A binder for this site has to cover exposed hydrophobic groups while accommodating the charges beside them. The target, the UPF0102 protein H0X31_10175 from Cyanobacteriota, presents a loop bearing arginine and tryptophan next to a helical surface of mixed charged and nonpolar side chains.

Target sequence: MANPHPSHYPDIGVLGEDLVTQWLQSNGWIILHRRWRCRWGEIDIIAQHNSPTPTLAFVEVKTRSRGNWDAGGRNAITPKKQGKLWRTAEVFLAKYPYKANYPCQFDVALVNVEAKKSPVIITEDAPVNSSPRYKLNLQDYIVSAFDQT

The starting binder, a helical miniprotein of 79 residues: LLRPDMSPEQRRRVRRYARAAERVLERQIEALRRGGGEEAHTRAFDALERLASQTDDPAVIELLRRADLLSGSIYRAFQ

Structure prediction before any mutation:
């Protein structure tokens, strides 16, 4: 369904996904999809690492403005959501069946975001965007954060 | 997928969708036997997803998820 009030301001969730995407790419992952959806759910990032053999990562990104992550973030995804992610991944593999035999893992990326006190204004003669700037940090990347439910 | 606690209406709905999914899978197999490739799989997958979009009944949704998985397995068997 189309958003009737489109915005050009990225929310912190999008910024967190961008950071994790860049981090994954810098670590040798190929990004296959972002926000892949089917009837049973949505996966934030689907990535593939080919060395030495193909492996798929189904990655959930959690972005928060300061705060504790319960159990180091391992409980950031409820058992109900874990089951939904697993079923969604199975449908992905049904749509792309030549990938169905690759080892798969479900990863969780924890992103901390802080709003900067004073946005940086850079230019002598160009208009300055007044949007707040954020500082984002990949706090942890949890490989194989949960098993099949 | 038929449970003893289902109403007769729920059972009829599940059976209707099961037959519809069966027809999709049978057409997929026929197309693959005639030399269809990825296109035959894509059409079958899309048809199953369209069926899944018609209802929120949990038993039907699970049936159609299983049909999706079977469609993928059928495609791989012809490779």
């Amino acid at each position: 369904m189309a958003n009737p009030h489109p915005s050009h301001y990225p929310d912190i969730g999008v910024l967190g996904e961008d950071l994790v995407t860049q981090w994954l790419q810098s670590n040798g992952w190929i990004i296959l999809h972002r926000r892949w959806r089917c009837r049973w759910g949505e996966i934030d990032i689907i990535a593939q690492h080919n060395s030495p053999t193909p492996t798929l990562a189904f990655v959930e990104v959690k972005t928060r403005s300061r705060g504790n992550w319960d159990a180091g973030g391992r409980n950031a995804i409820t058992p109900k959501k874990q089951g939904k992610l697993w079923r969604t991944a199975e449908v992905f593999l049904a749509k792309y069946p030549y990938k169905a035999n690759y080892p798969c893992q479900f990863d969780v990326a924890l992103v901390n975001v802080e709003a900067k006190k004073s946005p940086v204004i850079i230019t002598e003669d160009a208009p300055v965007n007044s949007s707040p700037r954020y500082k984002l940090n990949l706090q942890d990347y949890i490989v194989s954060a949960f098993d099949q439910t | 997928l038929l449970r003893p606690d289902m109403s007769p209406e729920q059972r009829r709905r599940v059976r209707r969708y099961a037959r519809a999914a069966e027809r999709v899978l049978e057409r997929q197999i026929e197309a693959l036997r005639r030399g269809g490739g990825e296109e035959a799989h894509t059409r079958a997958f899309d048809a199953l997803e369209r069926l899944a979009s018609q209802t929120d009944d949990p038993a039907v949704i699970e049936l159609l998820r299983r049909a999706d998985l079977l469609s993928g397995s059928i495609y791989r068997a012809f490779q």

All structures and outcomes here are computed predictions of binding, based on a model's assessment of the interface, and none is measured. Each mutant is made by editing the best design so far.

## Mutant 1: His41Ser

His41, in the binder's second helix, hydrogen-bonds to the backbone of target Ala94 and rests against Pro97. With His41Ser, the modelled interaction gets much weaker. No reliable binding arrangement emerges, perhaps because serine is too short for the same hydrogen bond and has no ring to lay against proline. The edit is dropped.

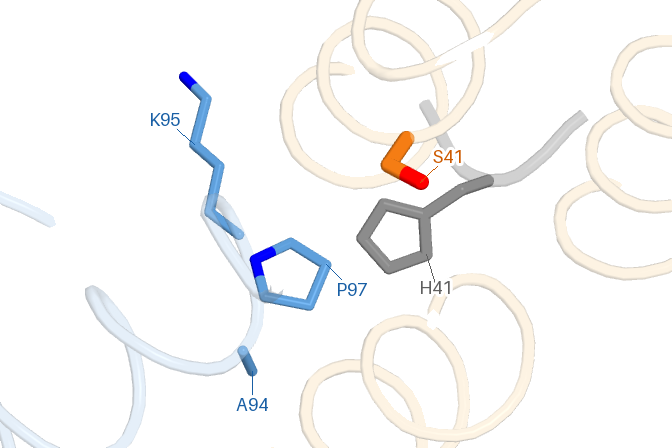
His41Ser near target Ala94, Lys95 and Pro97, with the old side chain in gray, the new one in orange and target residues in blue. Dashes in these pictures mark polar contacts in a single prediction; the discussion ignores those that don't recur across predictions.

## Mutant 2: Phe45Tyr and Glu49Ile

Binder Phe45 lies against target Val91, Ala94 and Lys95, while binder Glu49 touches target Trp40. Phe45Tyr and Glu49Ile together greatly weaken the modelled interaction and are discarded. The binder's placement becomes uncertain. Burying a new hydroxyl could be costly, but this pair does not isolate that effect.

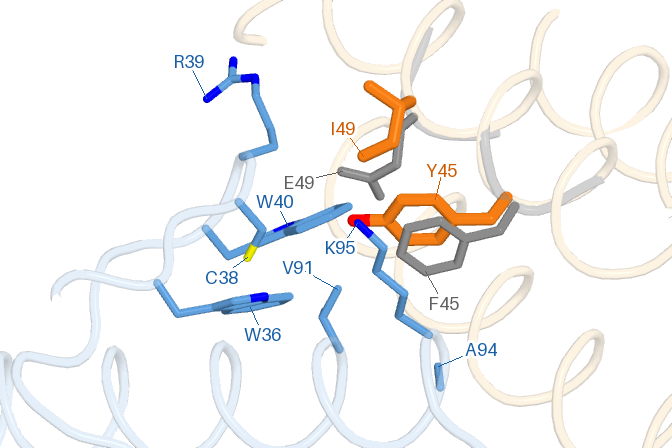
Phe45Tyr and Glu49Ile laid onto the earlier pose, near target Trp40, Val91, Ala94 and Lys95.

## Mutant 3: Ile61Thr, Leu64Pro and Arg65Glu

These edits fall in the binder's third helix. Ile61 contacts target Arg39 and Trp40, Leu64 grazes that tryptophan, and Arg65 lies against target Trp40 and Arg87 while forming a salt bridge with Glu90.

The modelled interaction becomes far weaker, with no dependable geometry, and the starting design stays. Proline may disrupt the helix, and the charge reversal may repel target Glu90.

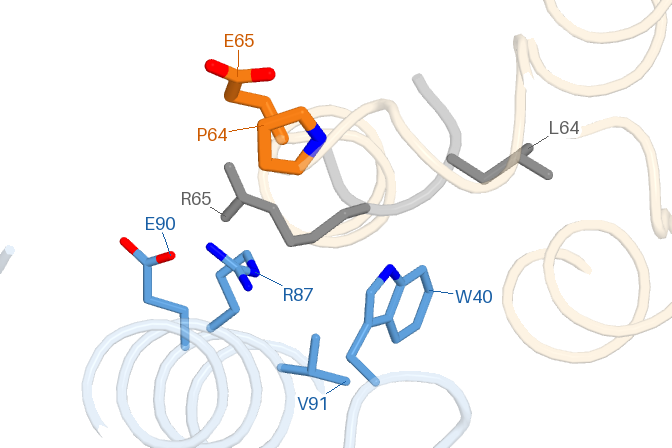
Arg65Glu and Leu64Pro laid onto the earlier pose, near target Trp40, Arg87, Glu90 and Val91.

## Mutant 4: Glu49Ile

Glu49Ile now appears alone, replacing the glutamate that touches target Trp40 with a branched hydrocarbon. The result is a much weaker modelled interaction and no well-defined complex, so glutamate stays. This edit could account for mutant 2 by itself, which leaves the effect of Phe45Tyr unknown.

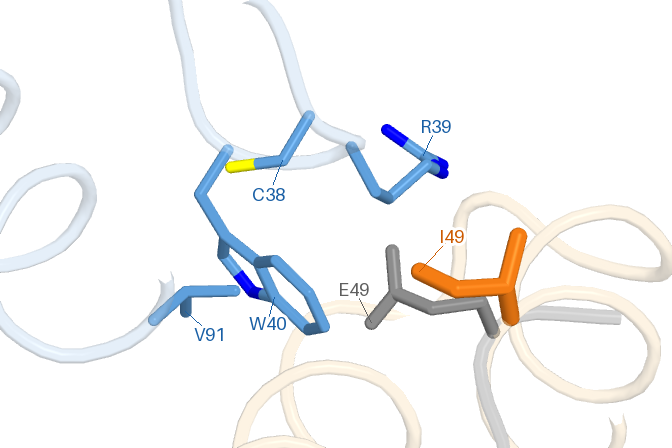
Glu49Ile laid onto the earlier pose, near target Cys38, Arg39 and Trp40.

## Mutant 5: Leu69Gln

Leu69Gln puts an amide where a leucine of the binder's third helix leans on target Glu90. The modelled interaction weakens sharply, and the edit is set aside. No trustworthy structure shows why, but leucine may cover the nonpolar stem of the glutamate, a role less suited to glutamine.

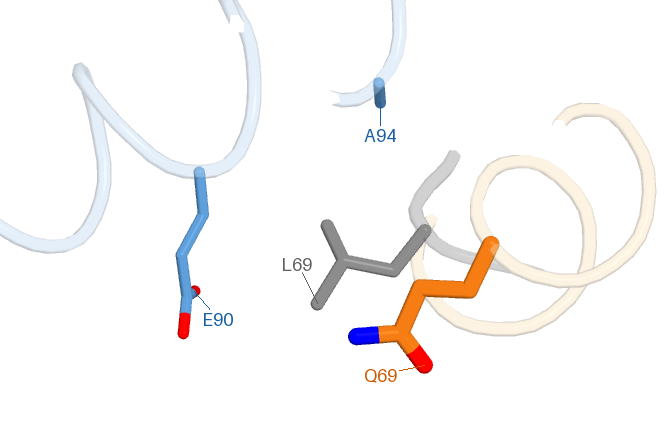
Leu69Gln beside target Glu90 and Ala94.

## Mutant 6: Glu49Phe

Glu49Phe offers target Trp40 an aromatic neighbour in place of the binder's glutamate. The modelled interaction is far weaker, the docking is unresolved, and the edit is dropped. Since both isoleucine and phenylalanine fare poorly, the starting design may depend on a polar or acidic group near the loop carrying target Arg39.

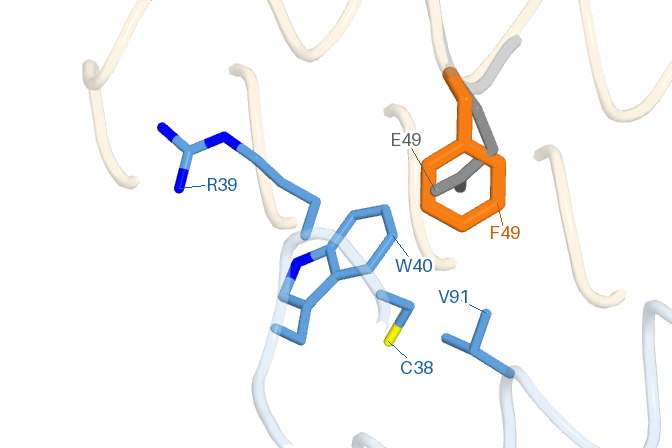
Glu49Phe laid onto the earlier pose, near target Cys38, Arg39 and Trp40.

## Mutant 7: Glu49Val, Leu64Met and Arg65Gln

All three original binder residues border target Trp40, Leu64 only lightly, and Arg65 also meets target Arg87 and Glu90. Replacing them makes the modelled interaction much weaker, and none of the edits is kept. The complex is poorly defined. Valine fits the earlier pattern at position 49, although the other edits may contribute.

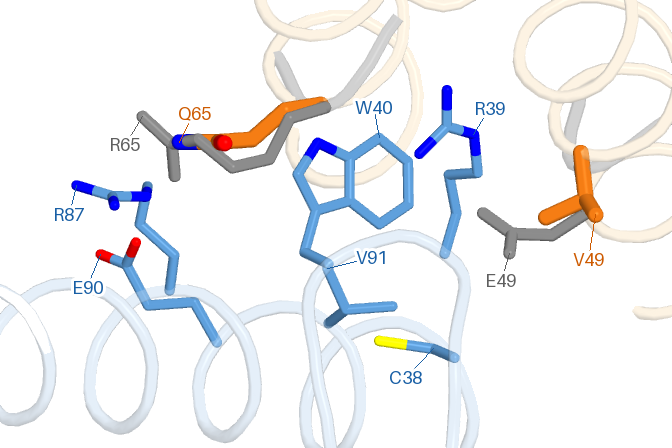
Arg65Gln and Glu49Val laid onto the earlier pose, near target Arg39, Trp40, Arg87 and Glu90.

## Mutant 8: His41Ala, Arg65Tyr and Arg76Ala

Alanines replace binder His41, which contacts target Ala94 and Pro97, and binder Arg76, which contacts target Pro97 and Ala100. Arg65Tyr adds a ring beside target Trp40. A large weakening of the modelled interaction follows, without a credible placement, and the set is discarded. Losing the histidine could be enough, as mutant 1 suggests, so the tyrosine cannot be judged.

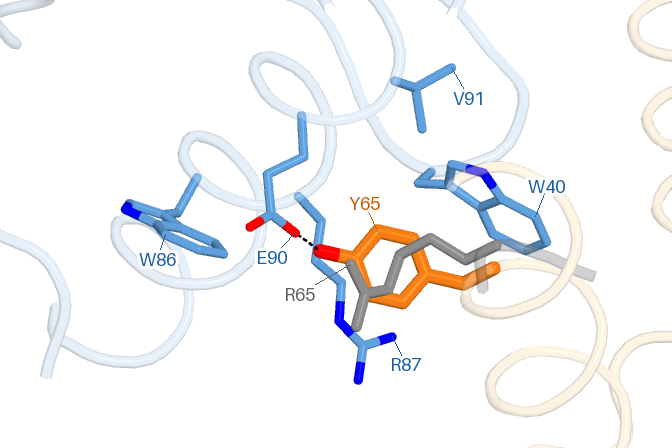
Arg65Tyr among target Trp40, Trp86, Arg87, Glu90 and Val91.

## Mutant 9: Ala52Glu and Asp56Leu

Binder Ala52 sits against target Arg39 and Trp40, and its backbone hydrogen-bonds to that arginine. Asp56, in a binder loop, forms a salt bridge with the same arginine. With Ala52Glu and Asp56Leu, the modelled interaction gets much weaker, and neither is retained. The geometry is uncertain, but the new glutamate plausibly fails to compensate for the lost aspartate.

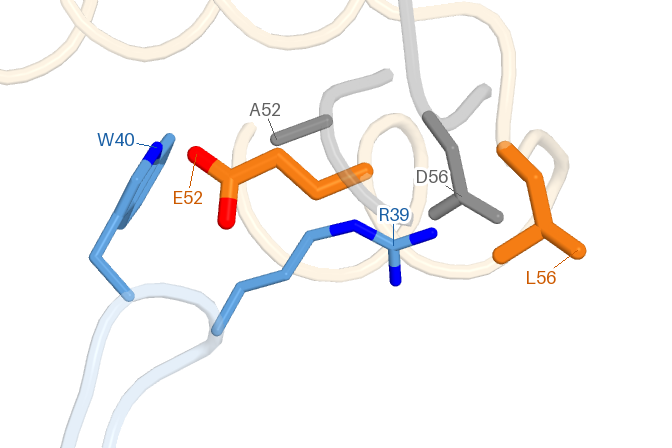
Ala52Glu and Asp56Leu beside target Arg39 and Trp40.

## Mutant 10: His41Gly and Arg65Ile

His41Gly removes the side chain that meets target Ala94 and Pro97, while Arg65Ile shortens the one spanning target Trp40, Arg87 and Glu90. The pair leaves the modelled interaction far weaker and is rejected. No settled arrangement is predicted. Besides giving up the histidine's contacts, glycine may loosen the second helix.

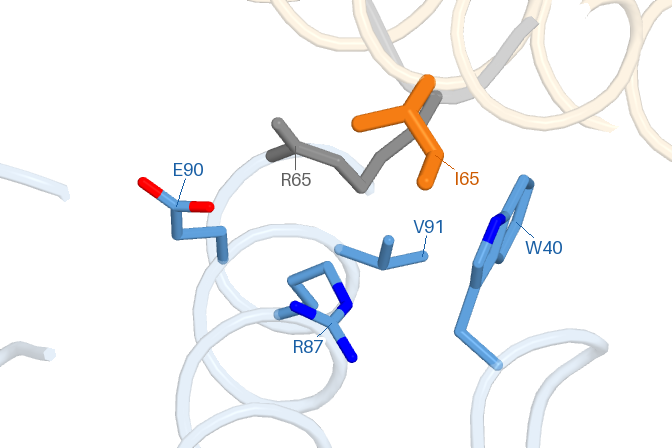
Arg65Ile laid onto the earlier pose, near target Trp40, Arg87, Glu90 and Val91.

## Mutant 11: His41Ala, Arg65Tyr and Leu69Ile

His41Ala and Arg65Tyr again alter the residues facing target Pro97 and Trp40, now with Leu69Ile reshaping the contact with target Glu90. The modelled interaction weakens greatly, and the starting design remains the best so far. Without a reliable complex the causes are hard to separate, though every mutant lacking binder His41 shares this outcome.

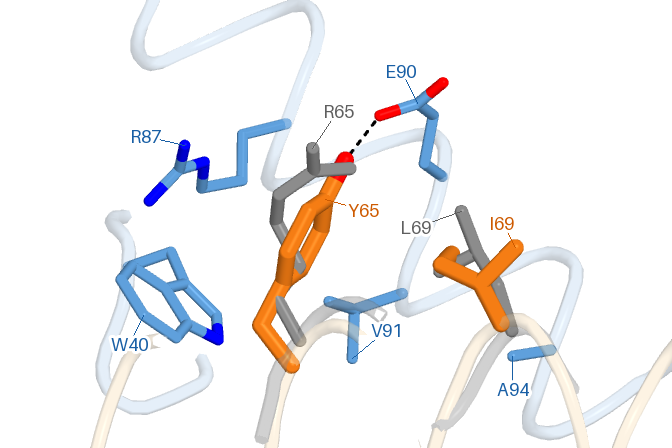
Arg65Tyr and Leu69Ile near target Trp40, Arg87, Glu90 and Ala94.

## Mutant 12: Arg65Phe

Arg65Phe replaces the arginine that lies against target Trp40 and Arg87 and pairs with Glu90. The modelled interaction gets stronger, making this the best design so far.

The ring keeps those neighbours and also reaches target Val91. Elsewhere, binder Glu62 gains a salt bridge with target Arg87, and binder Glu49 loses contact with target Trp40. This patch probably suits a nonpolar ring better than a positive charge held close to another arginine, even at the cost of the original salt bridge.

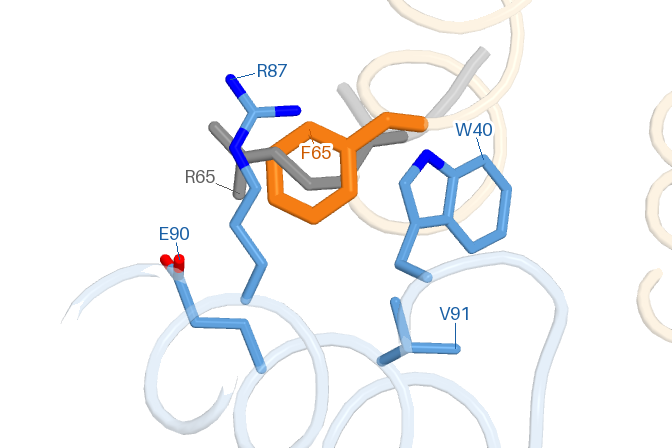
Arg65Phe among target Trp40, Arg87, Glu90 and Val91.

## Mutant 13: Gly72Ala

Gly72Ala adds a methyl group where the binder's third helix only brushes target Ala94 and Pro97. The modelled interaction is essentially unchanged, so glycine stays. The alanine settles against target Ala94 while binder Arg76 loses touch with target Ala100, and these small changes may cancel.

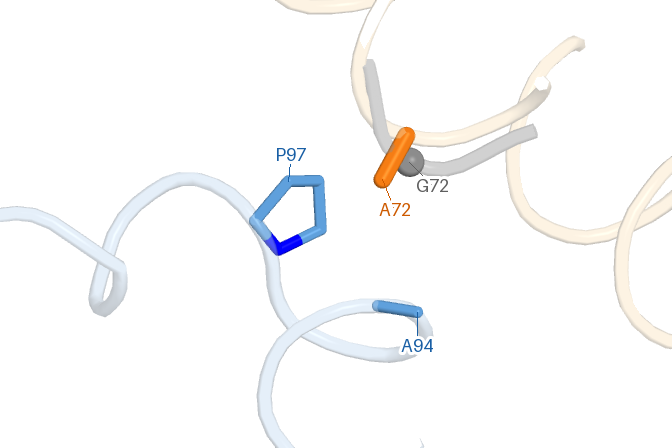
Gly72Ala beside target Ala94 and Pro97.

## Mutant 14: Arg34Asn, Glu38Gln and Arg76Ser

Binder Arg34, in the first helix, has no lasting target contact. Glu38, in the second, skims target Tyr98, and Arg76, in the third, rests on target Pro97 and Ala100. Together the edits strengthen the modelled interaction, and all are carried forward.

Asn34 and Gln38 make no persistent contact, and Ser76 scarcely reaches target Pro97. Binder Glu49 now touches target Cys38, while binder Phe45 leaves target Ala94. These contacts do not explain the gain, and no single edit can be credited.

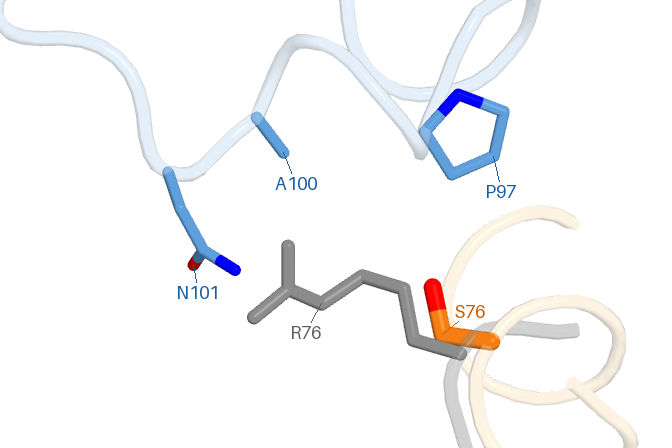
Arg76Ser near target Pro97, Ala100 and Asn101.

## Mutant 15: Gln38Glu and Asp68Leu

Gln38Glu restores glutamate at a position currently without a steady partner, and Asp68Leu replaces an aspartate lying against target Trp40. A stronger modelled interaction results, and this becomes the best design so far.

Binder Glu38 now rests on target Tyr98, and binder Leu68 on target Trp40. Binder Phe45 regains target Ala94, while binder Glu49 and Leu64 lose contacts with the target loop. Leucine is likely a better neighbour for the indole ring than a carboxylate, which is costly to shield from water, but either edit may supply the gain.

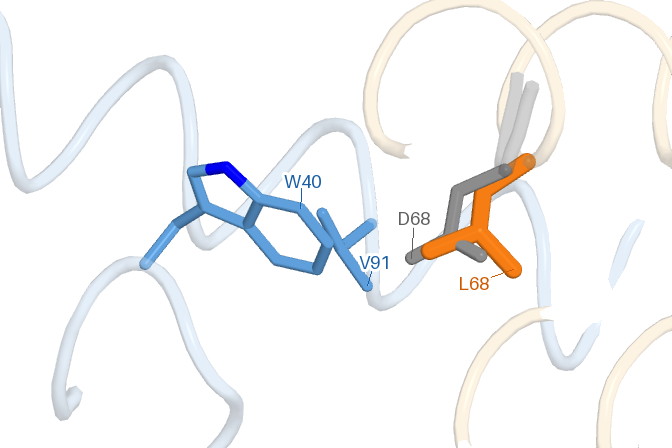
Asp68Leu beside target Trp40 and Val91.

## Mutant 16: Glu49Leu and Ile61Ser

Binder Glu49 by now only grazes target Cys38, whereas binder Ile61 sits against target Arg39 and Trp40. Glu49Leu and Ile61Ser make the modelled interaction weaker and are not kept.

Ser61 hydrogen-bonds to target Trp40, but Leu49 hardly reaches that ring and binder Ala52 loses contact with it. The hydrogen bond may not repay the lost nonpolar cover, although removing the glutamate could also matter.

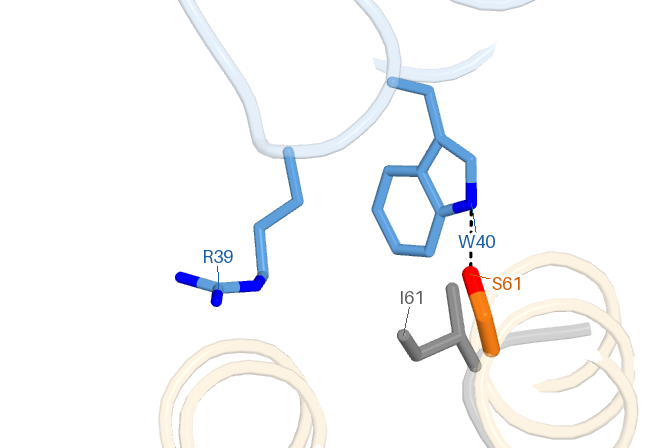
Ile61Ser beside target Arg39 and Trp40.

## Mutant 17: Ala52Glu and Phe65Tyr

Binder Ala52 touches target Trp40 and bonds through its backbone to target Arg39, while binder Phe65 meets target Trp40, Arg87, Glu90 and Val91. With Ala52Glu and Phe65Tyr, the modelled interaction holds about level, and neither edit is adopted.

Glu52 adds a salt bridge to target Arg39 and Tyr65 hydrogen-bonds to target Glu90, while binder Phase45 loses target Val91. The new polar bonds may only offset lost hydration and packing. Tolerance of these residues hints that their companion edits drove the losses in mutants 8, 9 and 11, though the background differs.

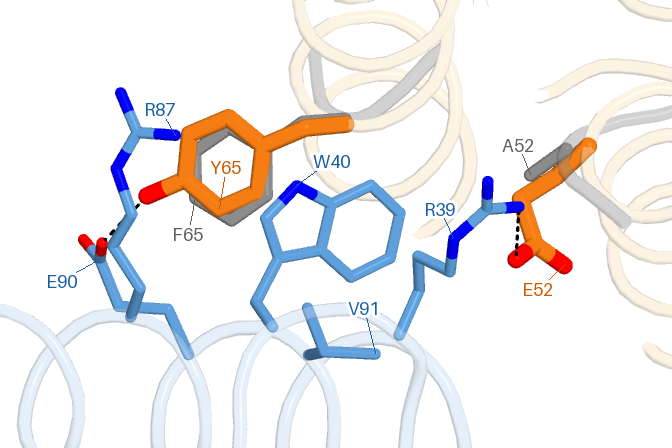
Phe65Tyr and Ala52Glu near target Arg39, Trp40, Arg87 and Glu90.

## Mutant 18: Ser76Met

Ser76Met lengthens a binder side chain that only just reaches target Pro97. Little changes in the strength of the modelled interaction, and serine stays. Methionine lies against target Pro97 and Tyr98, but the added contact may merely balance the cost of restraining a flexible chain.

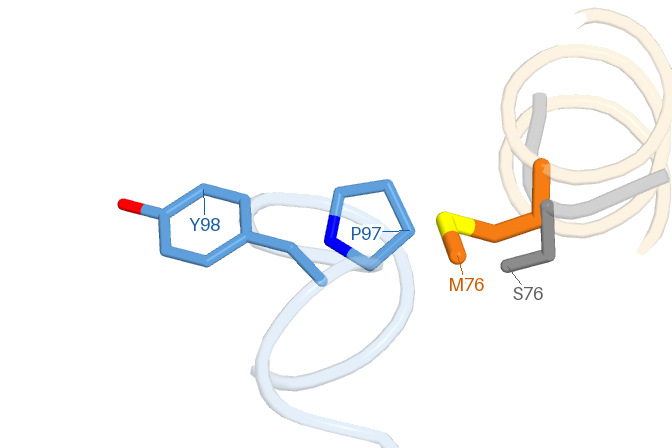
Ser76Met beside target Pro97 and Tyr98.

## What the target favors

The best design overall is mutant 15, whose modelled interaction is far stronger than that of the start and whose interface is confidently predicted. Its net edits are Arg34Asn, Arg65Phe, Asp68Leu and Arg76Ser.

Final sequence: LLRPDMSPEQRRRVRRYARAAERVLERQIEALRNGGGEEAHTRAFDALERLASQTDDPAVIELLFRALLLSGSIYSAFQ

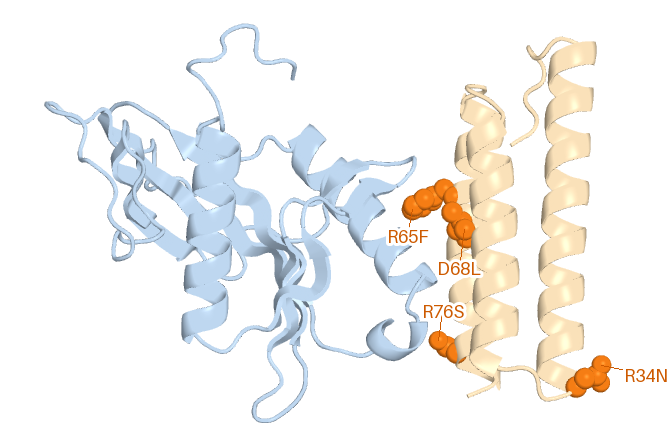
The final complex, with the target in pale blue, the binder in pale orange and side chains that differ from the start as orange spheres.

The predictions favor nonpolar cover around target Trp40, supplied by binder Ala52, Ile61, Phe65 and Leu68. Phenylalanine at position 65 has the clearest support, because it helps on its own. Polar partners flank this cluster: binder Asp56 and the backbones of Ala52 and Thr55 hold target Arg39, and binder Glu62 pairs with target Arg87.

Along the target's helical surface, the predictions favor binder His41 against target Ala94 and Pro97, and binder Leu69 against target Glu90. Binder Phe45 and Tyr75 add aromatic contacts, though neither is tested alone, and binder Glu38 meets target Tyr98. Extra bulk at binder positions 72 and 76 brings no clear benefit.

The predictions argue against shrinking binder His41, making Leu69 polar or, at least in the starting design, making Glu49 hydrophobic. More tentatively, since the evidence comes from combined edits, they also disfavor removing the charge of Asp56, placing a small polar residue at position 61 and putting proline in the third helix.